A nanobody against the double-stranded RNA-binding domain of Roseburia hominis ribonuclease 3

The surface this nanobody covers is formed by helices near the two ends of the target, the double-stranded RNA-binding (DRBM) domain of Roseburia hominis ribonuclease 3, together with neighbouring loops. It mixes aliphatic and aromatic side chains with charged ones. All structures and binding effects here are computed, and experiments might show something different.

Target sequence: DSIGQLEILARRGYFSIPQYDFKETHDEDGNPVWNCKCSIKEKDTVTNGRSSSKKDAKKQAAYDMLTFVLE

Starting nanobody: EVQLVESGGGVVQPGGSLRLSCAASGFPIIIYTSYWYRQAAGIERELIASIVFSGRTEYVDSVKGRFTISRDNSENTMYLQMNSLRAEDTGLYYCTARLRVLGVPPSEDDYYWGQGTLVTVSS

Backbone model:
């Protein structure tokens, strides 16, 4: 998956271990919504994921970061 | 251990179709920029198609509209669909994969080649 792939690249020395920051918010109906930011020390770009699932929010953020770092 | 193995080559008449496969083992092909090259007798190897992680593709003009590069992550395999084949498409077809990371110079350590599959287009 994208989380694991990003971690493998970091461990191979291409960039620092990705950092994930989570925030729980709520939608108009009061349902929980997880927001996840993915950042890498050497990169200026911060990617975001948003889902009712904490894990899926992380996956979305990681996928977008992979898209950014893999030209 | 890392390996790329091409298959699907053969003899086909002009106007025919073939689908080439490039099966990867030992690494996830989807995160590598992947390429198809071909080489006809007596000339240098030619890059003909590429696909990046996001799925964006590029083709050389001589194959645009006739060839389609694709991949299947669940099979860890890249494909080249070749339609409307011509005699000049005859050659040895190679797949390659290279890890391209933004801001990092390319390394030969993450650049893999298959051994090739032969495509012959003749009457």
């Amino acid at each position: 998956d994208s989380i694991g792939q990003l971690e493998i690249l970091a461990r191979r020395g291409y960039f620092s271990i990705p950092q994930y920051d989570f925030k729980e918010t709520h939608d108009e109906d009061g349902n929980p919504v997880w927001n996840c930011k993915c950042s890498i020390k050497e990169k200026d770009t911060v990617t975001n994921g948003r889902s009712s699932s904490k894990k899926d929010a992380k996956k979305q953020a990681a996928y977008d970061m992979l898209t950014f770092v893999l030209e | 251990e890392v390996q790329l193995v091409e298959s699907g080559g053969g003899v086909v008449q002009p106007g025919g179709s073939l689908r080439l496969s490039c099966a990867a083992s030992g690494f996830p092909i989807i995160i590598y920029t992947s390429y198809w090259y071909r080489q006809a007798a007596g000339i240098e190897r030619e890059l003909i198609a590429s696909i990046v992680f996001s799925g964006r593709t590029e083709y050389v003009d001589s194959v645009k509209g006739r060839f389609t590069i694709s991949r299947d992550n669940s099979e860890n395999t890249m494909y080249l669909q070749m339609n409307s084949l011509r005699a000049e498409d005859t050659g040895l077809y190679y797949c390659t994969a290279r890890l391209r990371v933004l801001g990092v110079p390319p390394s030969e350590d993450d650049y893999y080649w298959g051994q090739g599959t032969l495509v012959t287009v003749s009457s």

At the start, CDR1 lies against target Gln5 and Leu70, CDR2 covers the C-terminal helix, and CDR3 reaches from the end of that helix to the target's Tyr14 loop. Every change is in the binder, and each variant is made from the running best, initially this design.

The first variant is Leu102→Phe/Asp110→Phe. Leu102 rests against target Phe68, Val69 and Glu71, with backbone hydrogen bonds to Lys43 and Val69. Asp110 forms a salt bridge with target Arg12 and a hydrogen bond with Tyr14. Computed binding goes down sharply, and the nanobody can no longer be placed reliably. Phenylalanine cannot reproduce the aspartate's polar bonds and may be awkwardly broad at 102, but either change could be responsible.

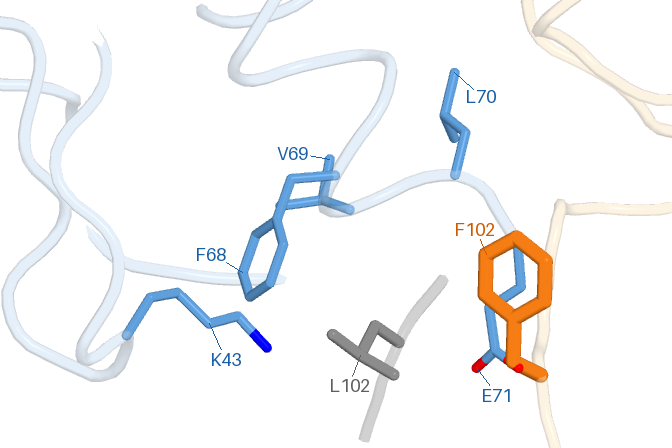
Leu102→Phe, overlaid on the earlier pose, with the old side chain gray, the new one orange, and target Lys43, Phe68, Val69, Leu70 and Glu71 blue. In every panel, a dashed line is a polar contact in that particular model; the text counts only contacts that most of the models share.

Leu99→Met/Val101→Asn/Asp110→Ile replaces the same aspartate along with Leu99, which touches target Leu9 and Tyr14, and Val101, which touches target Tyr14 and Phe15. Predicted binding is greatly reduced. There is no dependable complex to inspect, though a polar amide beside aromatic rings and the removal of the charge facing Arg12 are both plausible costs.

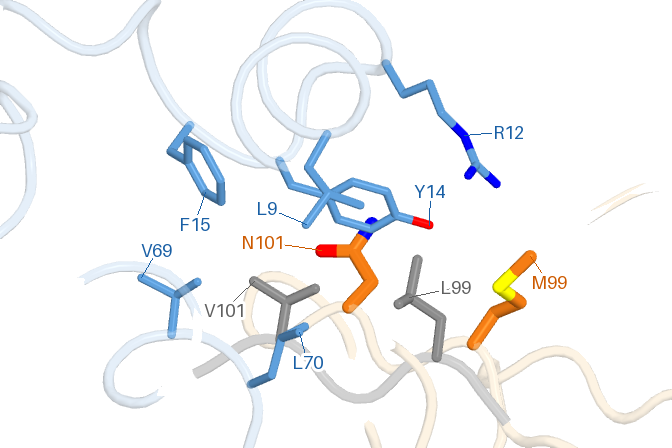
Val101→Asn and Leu99→Met, overlaid on the earlier pose near target Leu9, Arg12, Tyr14 and Phe15.

Leu99→Glu/Val101→Ile alters the pair covering target Leu9, Tyr14 and Phe15 while leaving Asp110 alone. It is predicted to impair binding severely, and the binding geometry is again uncertain. Burying a carboxylate in this hydrophobic patch seems the likelier problem, although the isoleucine's extra bulk may contribute.

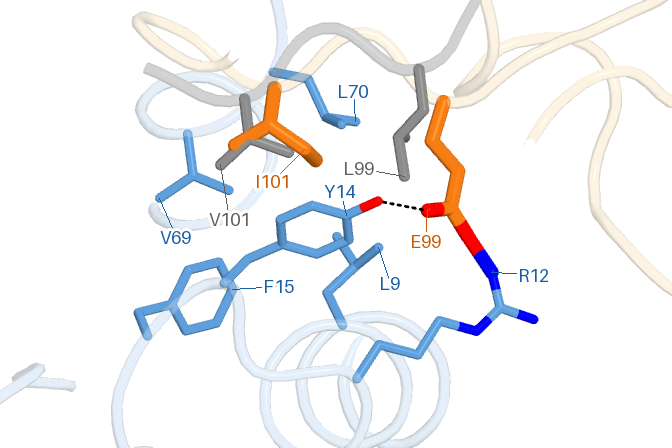
Val101→Ile and Leu99→Glu with target Leu9, Arg12, Tyr14 and Phe15.

Pro28→Lys/Val52→Arg/Asp110→Asn involves every CDR. Pro28 grazes target Gln5, Val52 leans on target Glu71, and Asp110 holds target Arg12 and Tyr14. Predicted binding is essentially unchanged, so the starting design remains the running best. Lys28 stays peripheral, Arg52 hydrogen-bonds to the backbone of Glu71, and Asn110 keeps the Tyr14 bond without the salt bridge. Binder Leu99 also loses touch with target Leu9. The gains and losses may simply cancel.

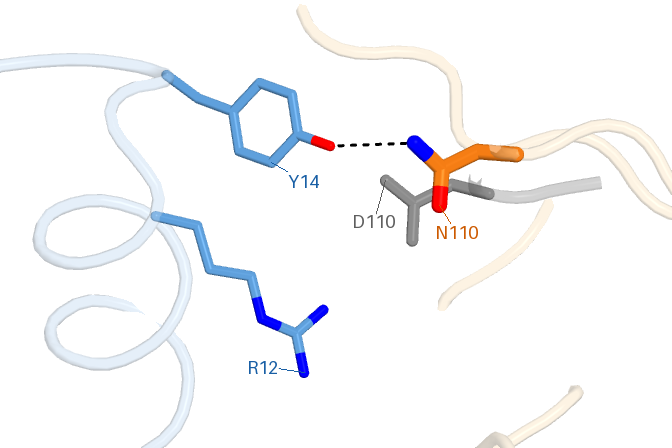
Asp110→Asn with target Arg12 and Tyr14.

In Ile31→Leu/Glu108→Lys, the outgoing isoleucine sits against target Gln5 and Leu70, while the glutamate in CDR3 has no persistent partner. Computed binding goes up, and both changes enter the running best. Leu31 keeps Gln5 and exchanges Leu70 for Leu9, Lys108 brushes target Tyr14, and binder Asp110 loses its hydrogen bond to that tyrosine. Leucine branches farther from the backbone than isoleucine, which may fit the N-terminal helix better, but the charge reversal at 108 could also matter.

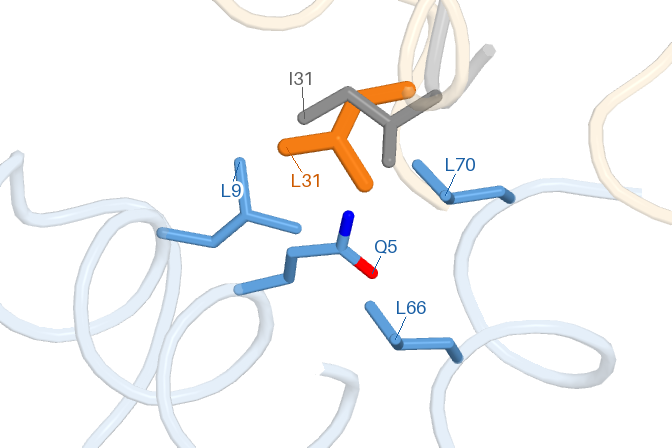
Ile31→Leu with target Gln5, Leu9, Leu66 and Leu70.

Next is Leu31→Ile/Lys108→Arg/Asp110→Pro, replacing the leucine on target Gln5 and Leu9, the lysine near Tyr14 and the aspartate paired with Arg12. Predicted binding is reduced. Ile31 returns to Gln5 and Leu70, Arg108 only skims target Gly13 and Tyr14, and Pro110 has a faint contact with Tyr14 in place of the salt bridge. Losing the grip on Leu9 and Arg12 is a reasonable explanation.

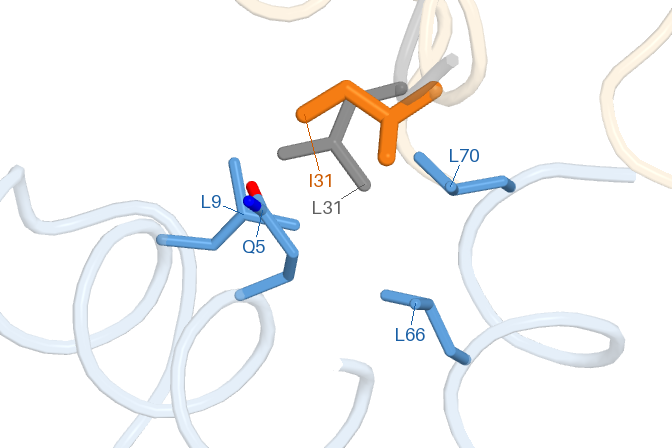
Leu31→Ile beside target Gln5, Leu9, Leu66 and Leu70.

Leu31→Ile/Asp110→Pro changes the same partners of target Gln5, Leu9 and Arg12, this time retaining Lys108. Computed binding goes down. The isoleucine and proline make the same contacts as in the previous variant, so a loss does not require Arg108. How the cost divides between positions 31 and 110 remains open.

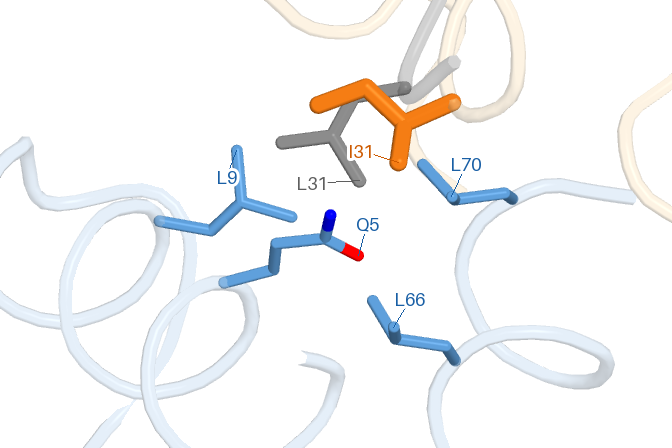
Leu31→Ile among target Gln5, Leu9, Leu66 and Leu70.

Leu31→Ile/Leu102→Gly/Asp110→Asn revisits those positions and also removes the leucine side chain lying on target Phe68 and Val69. The combination is predicted to impair binding. Gly102 preserves the backbone hydrogen bonds to target Lys43 and Val69 but offers no side-chain packing. Ile31 again trades Leu9 for Leu70, and neutral Asn110 merely grazes Tyr14, giving up the salt bridge. Any of these losses could contribute.

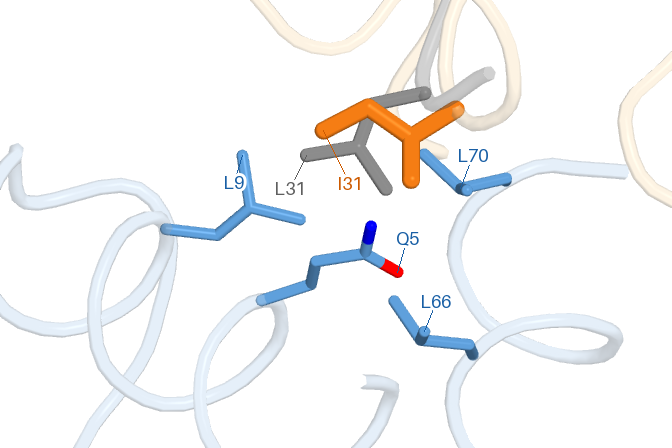
Leu31→Ile, shown with target Gln5, Leu9, Leu66 and Leu70.

Leu102→Arg/Asp110→Glu puts longer side chains in place of the leucine on target Phe68 and Val69 and the aspartate facing Arg12. Predicted binding is improved, and this becomes the running best. Arg102 retains the packing and backbone bonds and adds a hydrogen bond to the backbone of Phe68. Glu110 keeps the salt bridge and recovers the hydrogen bond to target Tyr14. Arginine's aliphatic stem probably stands in for leucine while its tip reaches a carbonyl at the helix end, and glutamate's extra methylene may help it span its partners. Neither change is tested alone.

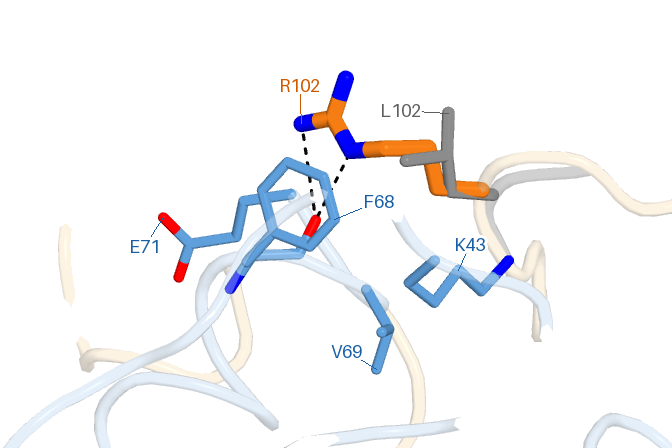
Leu102→Arg with target Lys43, Phe68, Val69 and Glu71.

Leu31→Ile/Phe53→His combines the change beside target Gln5 and Leu9 with one in CDR2, where Phe53 nestles among target Tyr63, Leu66, Thr67 and Leu70. Computed binding goes down. Ile31 now touches only Gln5, whereas His53 keeps the ring's neighbours and hydrogen-bonds to Thr67 and, through its backbone, to target Glu71. A more polar ring may suit this largely hydrophobic site less well despite those bonds, but Ile31 could account for the decline by itself.

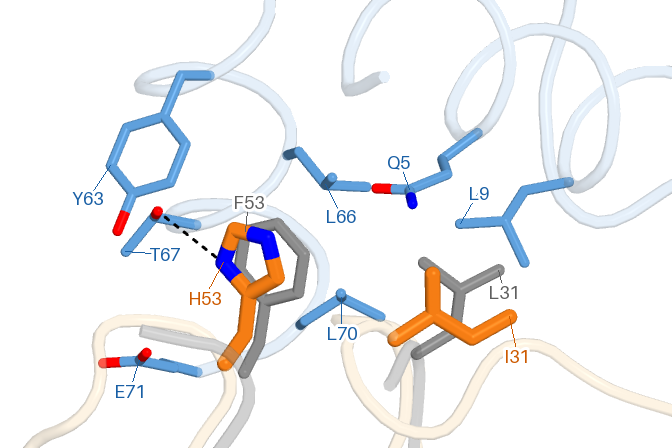
Phe53→His and Leu31→Ile with target Gln5, Leu9, Tyr63, Leu66, Thr67 and Leu70.

In Leu31→Ile/Leu99→Pro/Arg100→Lys, both outgoing leucines touch target Leu9, and Arg100 lies at the fringe of target Val69 and Leu70. Predicted binding is much reduced. The local contacts hardly explain it: Ile31 reaches Gln5, Leu9 and Leu70, Pro99 still meets Leu9 and Tyr14, Lys100 stays marginal, and binder Pro28 gains target Ile8. In CDR2, however, Val52 loses its contact with target Glu71, and Ser54 loses the hydrogen bonds it makes to that residue in the running best. Proline may reshape CDR3 enough to shift the whole nanobody.

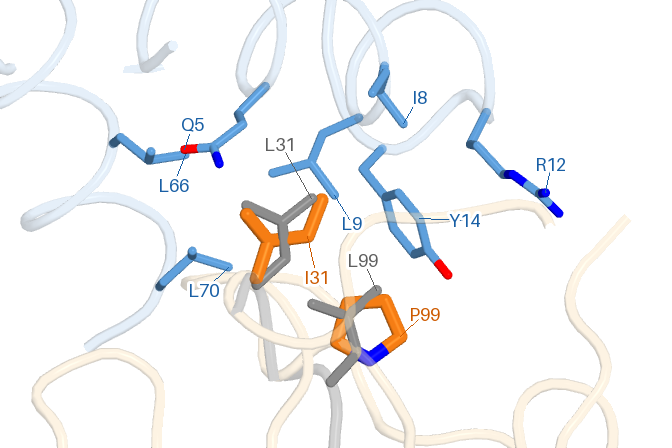
Leu31→Ile and Leu99→Pro with target Gln5, Ile8, Leu9, Tyr14 and Leu70.

Phe53→Leu/Val101→Tyr takes the aromatic ring off the target's C-terminal helix and adds one where valine meets target Tyr14 and Phe15. This is predicted to impair binding heavily, and no trustworthy arrangement of the complex emerges. Leucine may cover too little of the helix, tyrosine may crowd the loop, or both.

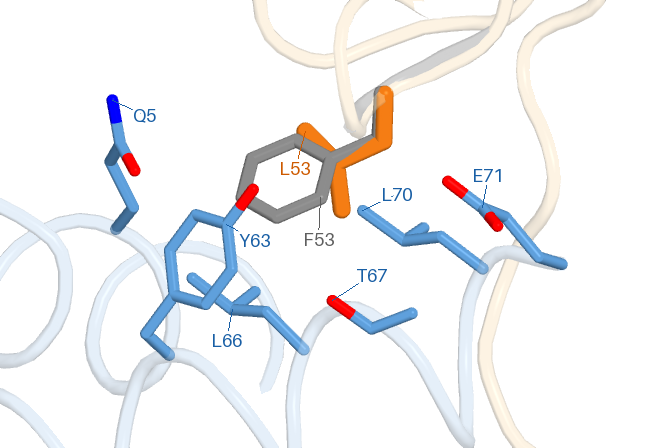
Phe53→Leu, overlaid on the earlier pose near target Tyr63, Leu66, Thr67 and Leu70.

Ile29→Leu/Glu58→Lys/Tyr111→Glu changes a residue in each CDR, none in sustained contact with the target. Computed binding goes up, and all three changes join the running best. The new side chains make no lasting contact either, so direct interactions do not explain the gain. An effect on loop conformation or longer-range electrostatics is possible.

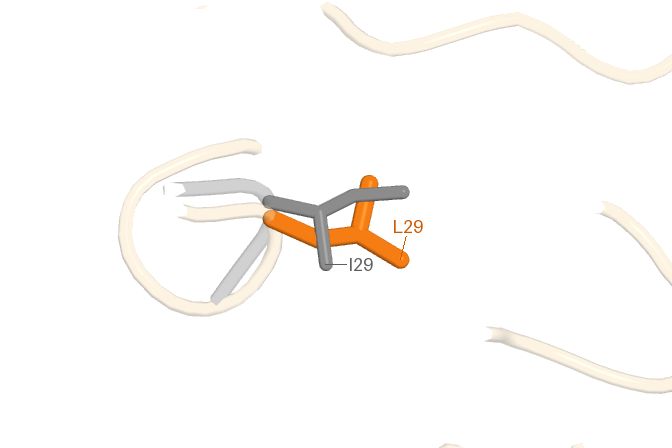
Ile29→Leu, with no target residue near enough to be drawn.

Val52→Ile/Phe53→Lys replaces the valine beside target Glu71 and the ring on Tyr63, Leu66, Thr67 and Leu70. Predicted binding is sharply reduced. Ile52 has no stable partner, and Lys53 reaches only Leu66 and Leu70. Glu71 also loses its hydrogen bonds from binder positions 53 and 54, and the salt bridge it has with binder Arg56 in the running best. A flexible, charged chain is probably a poor substitute for the ring, whose seating may support this polar network.

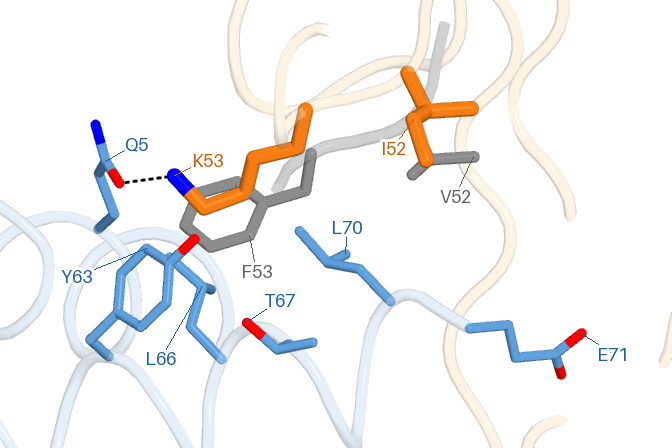
Phe53→Lys and Val52→Ile with target Tyr63, Leu66, Thr67, Leu70 and Glu71.

Leu31→Asn/Phe53→Ile acts on both target helices, at the leucine on Gln5 and Leu9 and the ring spanning Tyr63 to Leu70. Computed binding goes down steeply. Each new side chain touches only target Leu70. Asparagine is likely too polar to replace leucine against Leu9, and isoleucine lacks the broad face that lets phenylalanine cover successive helical turns.

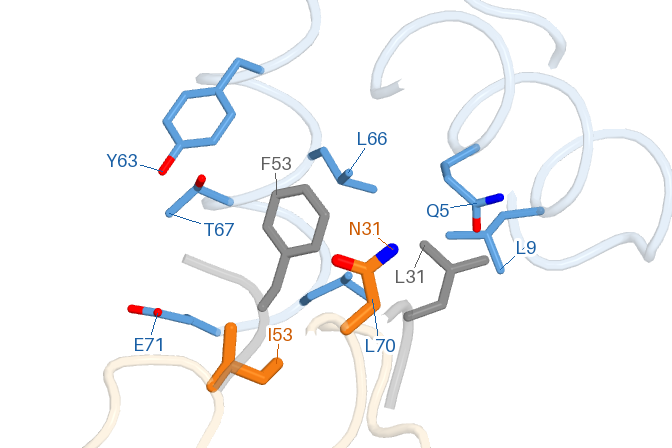
Phe53→Ile and Leu31→Asn with target Gln5, Leu9, Tyr63, Leu66, Thr67 and Leu70.

Leu31→Trp/Lys108→Phe substitutes aromatics for the leucine on target Gln5 and Leu9 and for the lysine, whose backbone by now hydrogen-bonds to target Tyr14. The pair is predicted to impair binding greatly. Trp31 contacts target Asp1, Gln5 and Leu66 and hydrogen-bonds to Gln5, but leaves Leu9. Phe108 keeps the backbone bond, yet binder Leu99 parts from Leu9 and Tyr14, and binder Glu110 loses its bond to Tyr14. The added bulk at either position may lever part of CDR3 away.

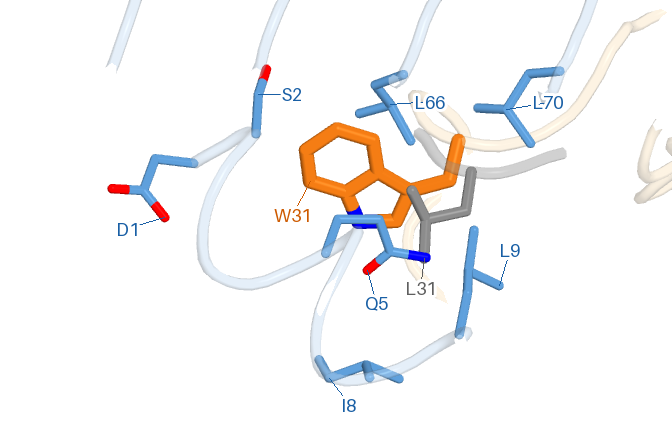
Leu31→Trp with target Asp1, Gln5, Ile8, Leu9 and Leu66.

The best design overall carries Ile29→Leu/Ile31→Leu/Glu58→Lys/Leu102→Arg/Glu108→Lys/Asp110→Glu/Tyr111→Glu. Its predicted binding is greatly improved over the start, and its interface is modelled with confidence.

Final nanobody: EVQLVESGGGVVQPGGSLRLSCAASGFPLILYTSYWYRQAAGIERELIASIVFSGRTKYVDSVKGRFTISRDNSENTMYLQMNSLRAEDTGLYYCTARLRVRGVPPSKDEEYWGQGTLVTVSS

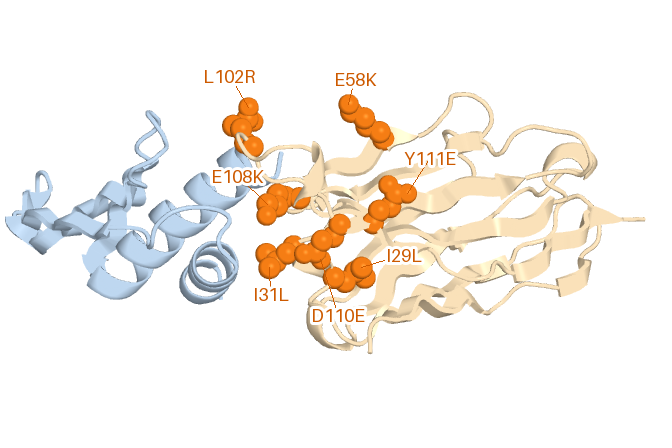
The whole final complex, with the target pale blue, the binder pale orange, and side chains that differ from the start as orange spheres.

Against this target, the predictions favor a closely fitted hydrophobic centre. That means leucine at binder position 31 against target Gln5 and Leu9, phenylalanine at 53 across Tyr63, Leu66, Thr67 and Leu70, and the modest aliphatic side chains of binder Leu99, Val101 and Val104 around target Tyr14. At the rim they favor polar residues that can reach their partners: glutamate at 110 for target Arg12 and Tyr14, arginine at 102 for packing and hydrogen bonding at Phe68 and Val69, and binder Ser54 and Arg56 for target Glu71. Binder Lys108 bonds through its backbone, while Leu29, Lys58 and Glu111 are favored as a group without a clear structural reason.

The predictions argue against replacing Phe53, putting isoleucine, asparagine or tryptophan at 31, disturbing Leu99 and Val101, or making 110 nonpolar. Because every variant combines changes, these preferences rest on patterns across variants. New hydrogen bonds repeatedly accompany reduced predicted binding when hydrophobic contacts are lost, so the favored course is to add polar contacts at the edge while preserving the packing in the centre.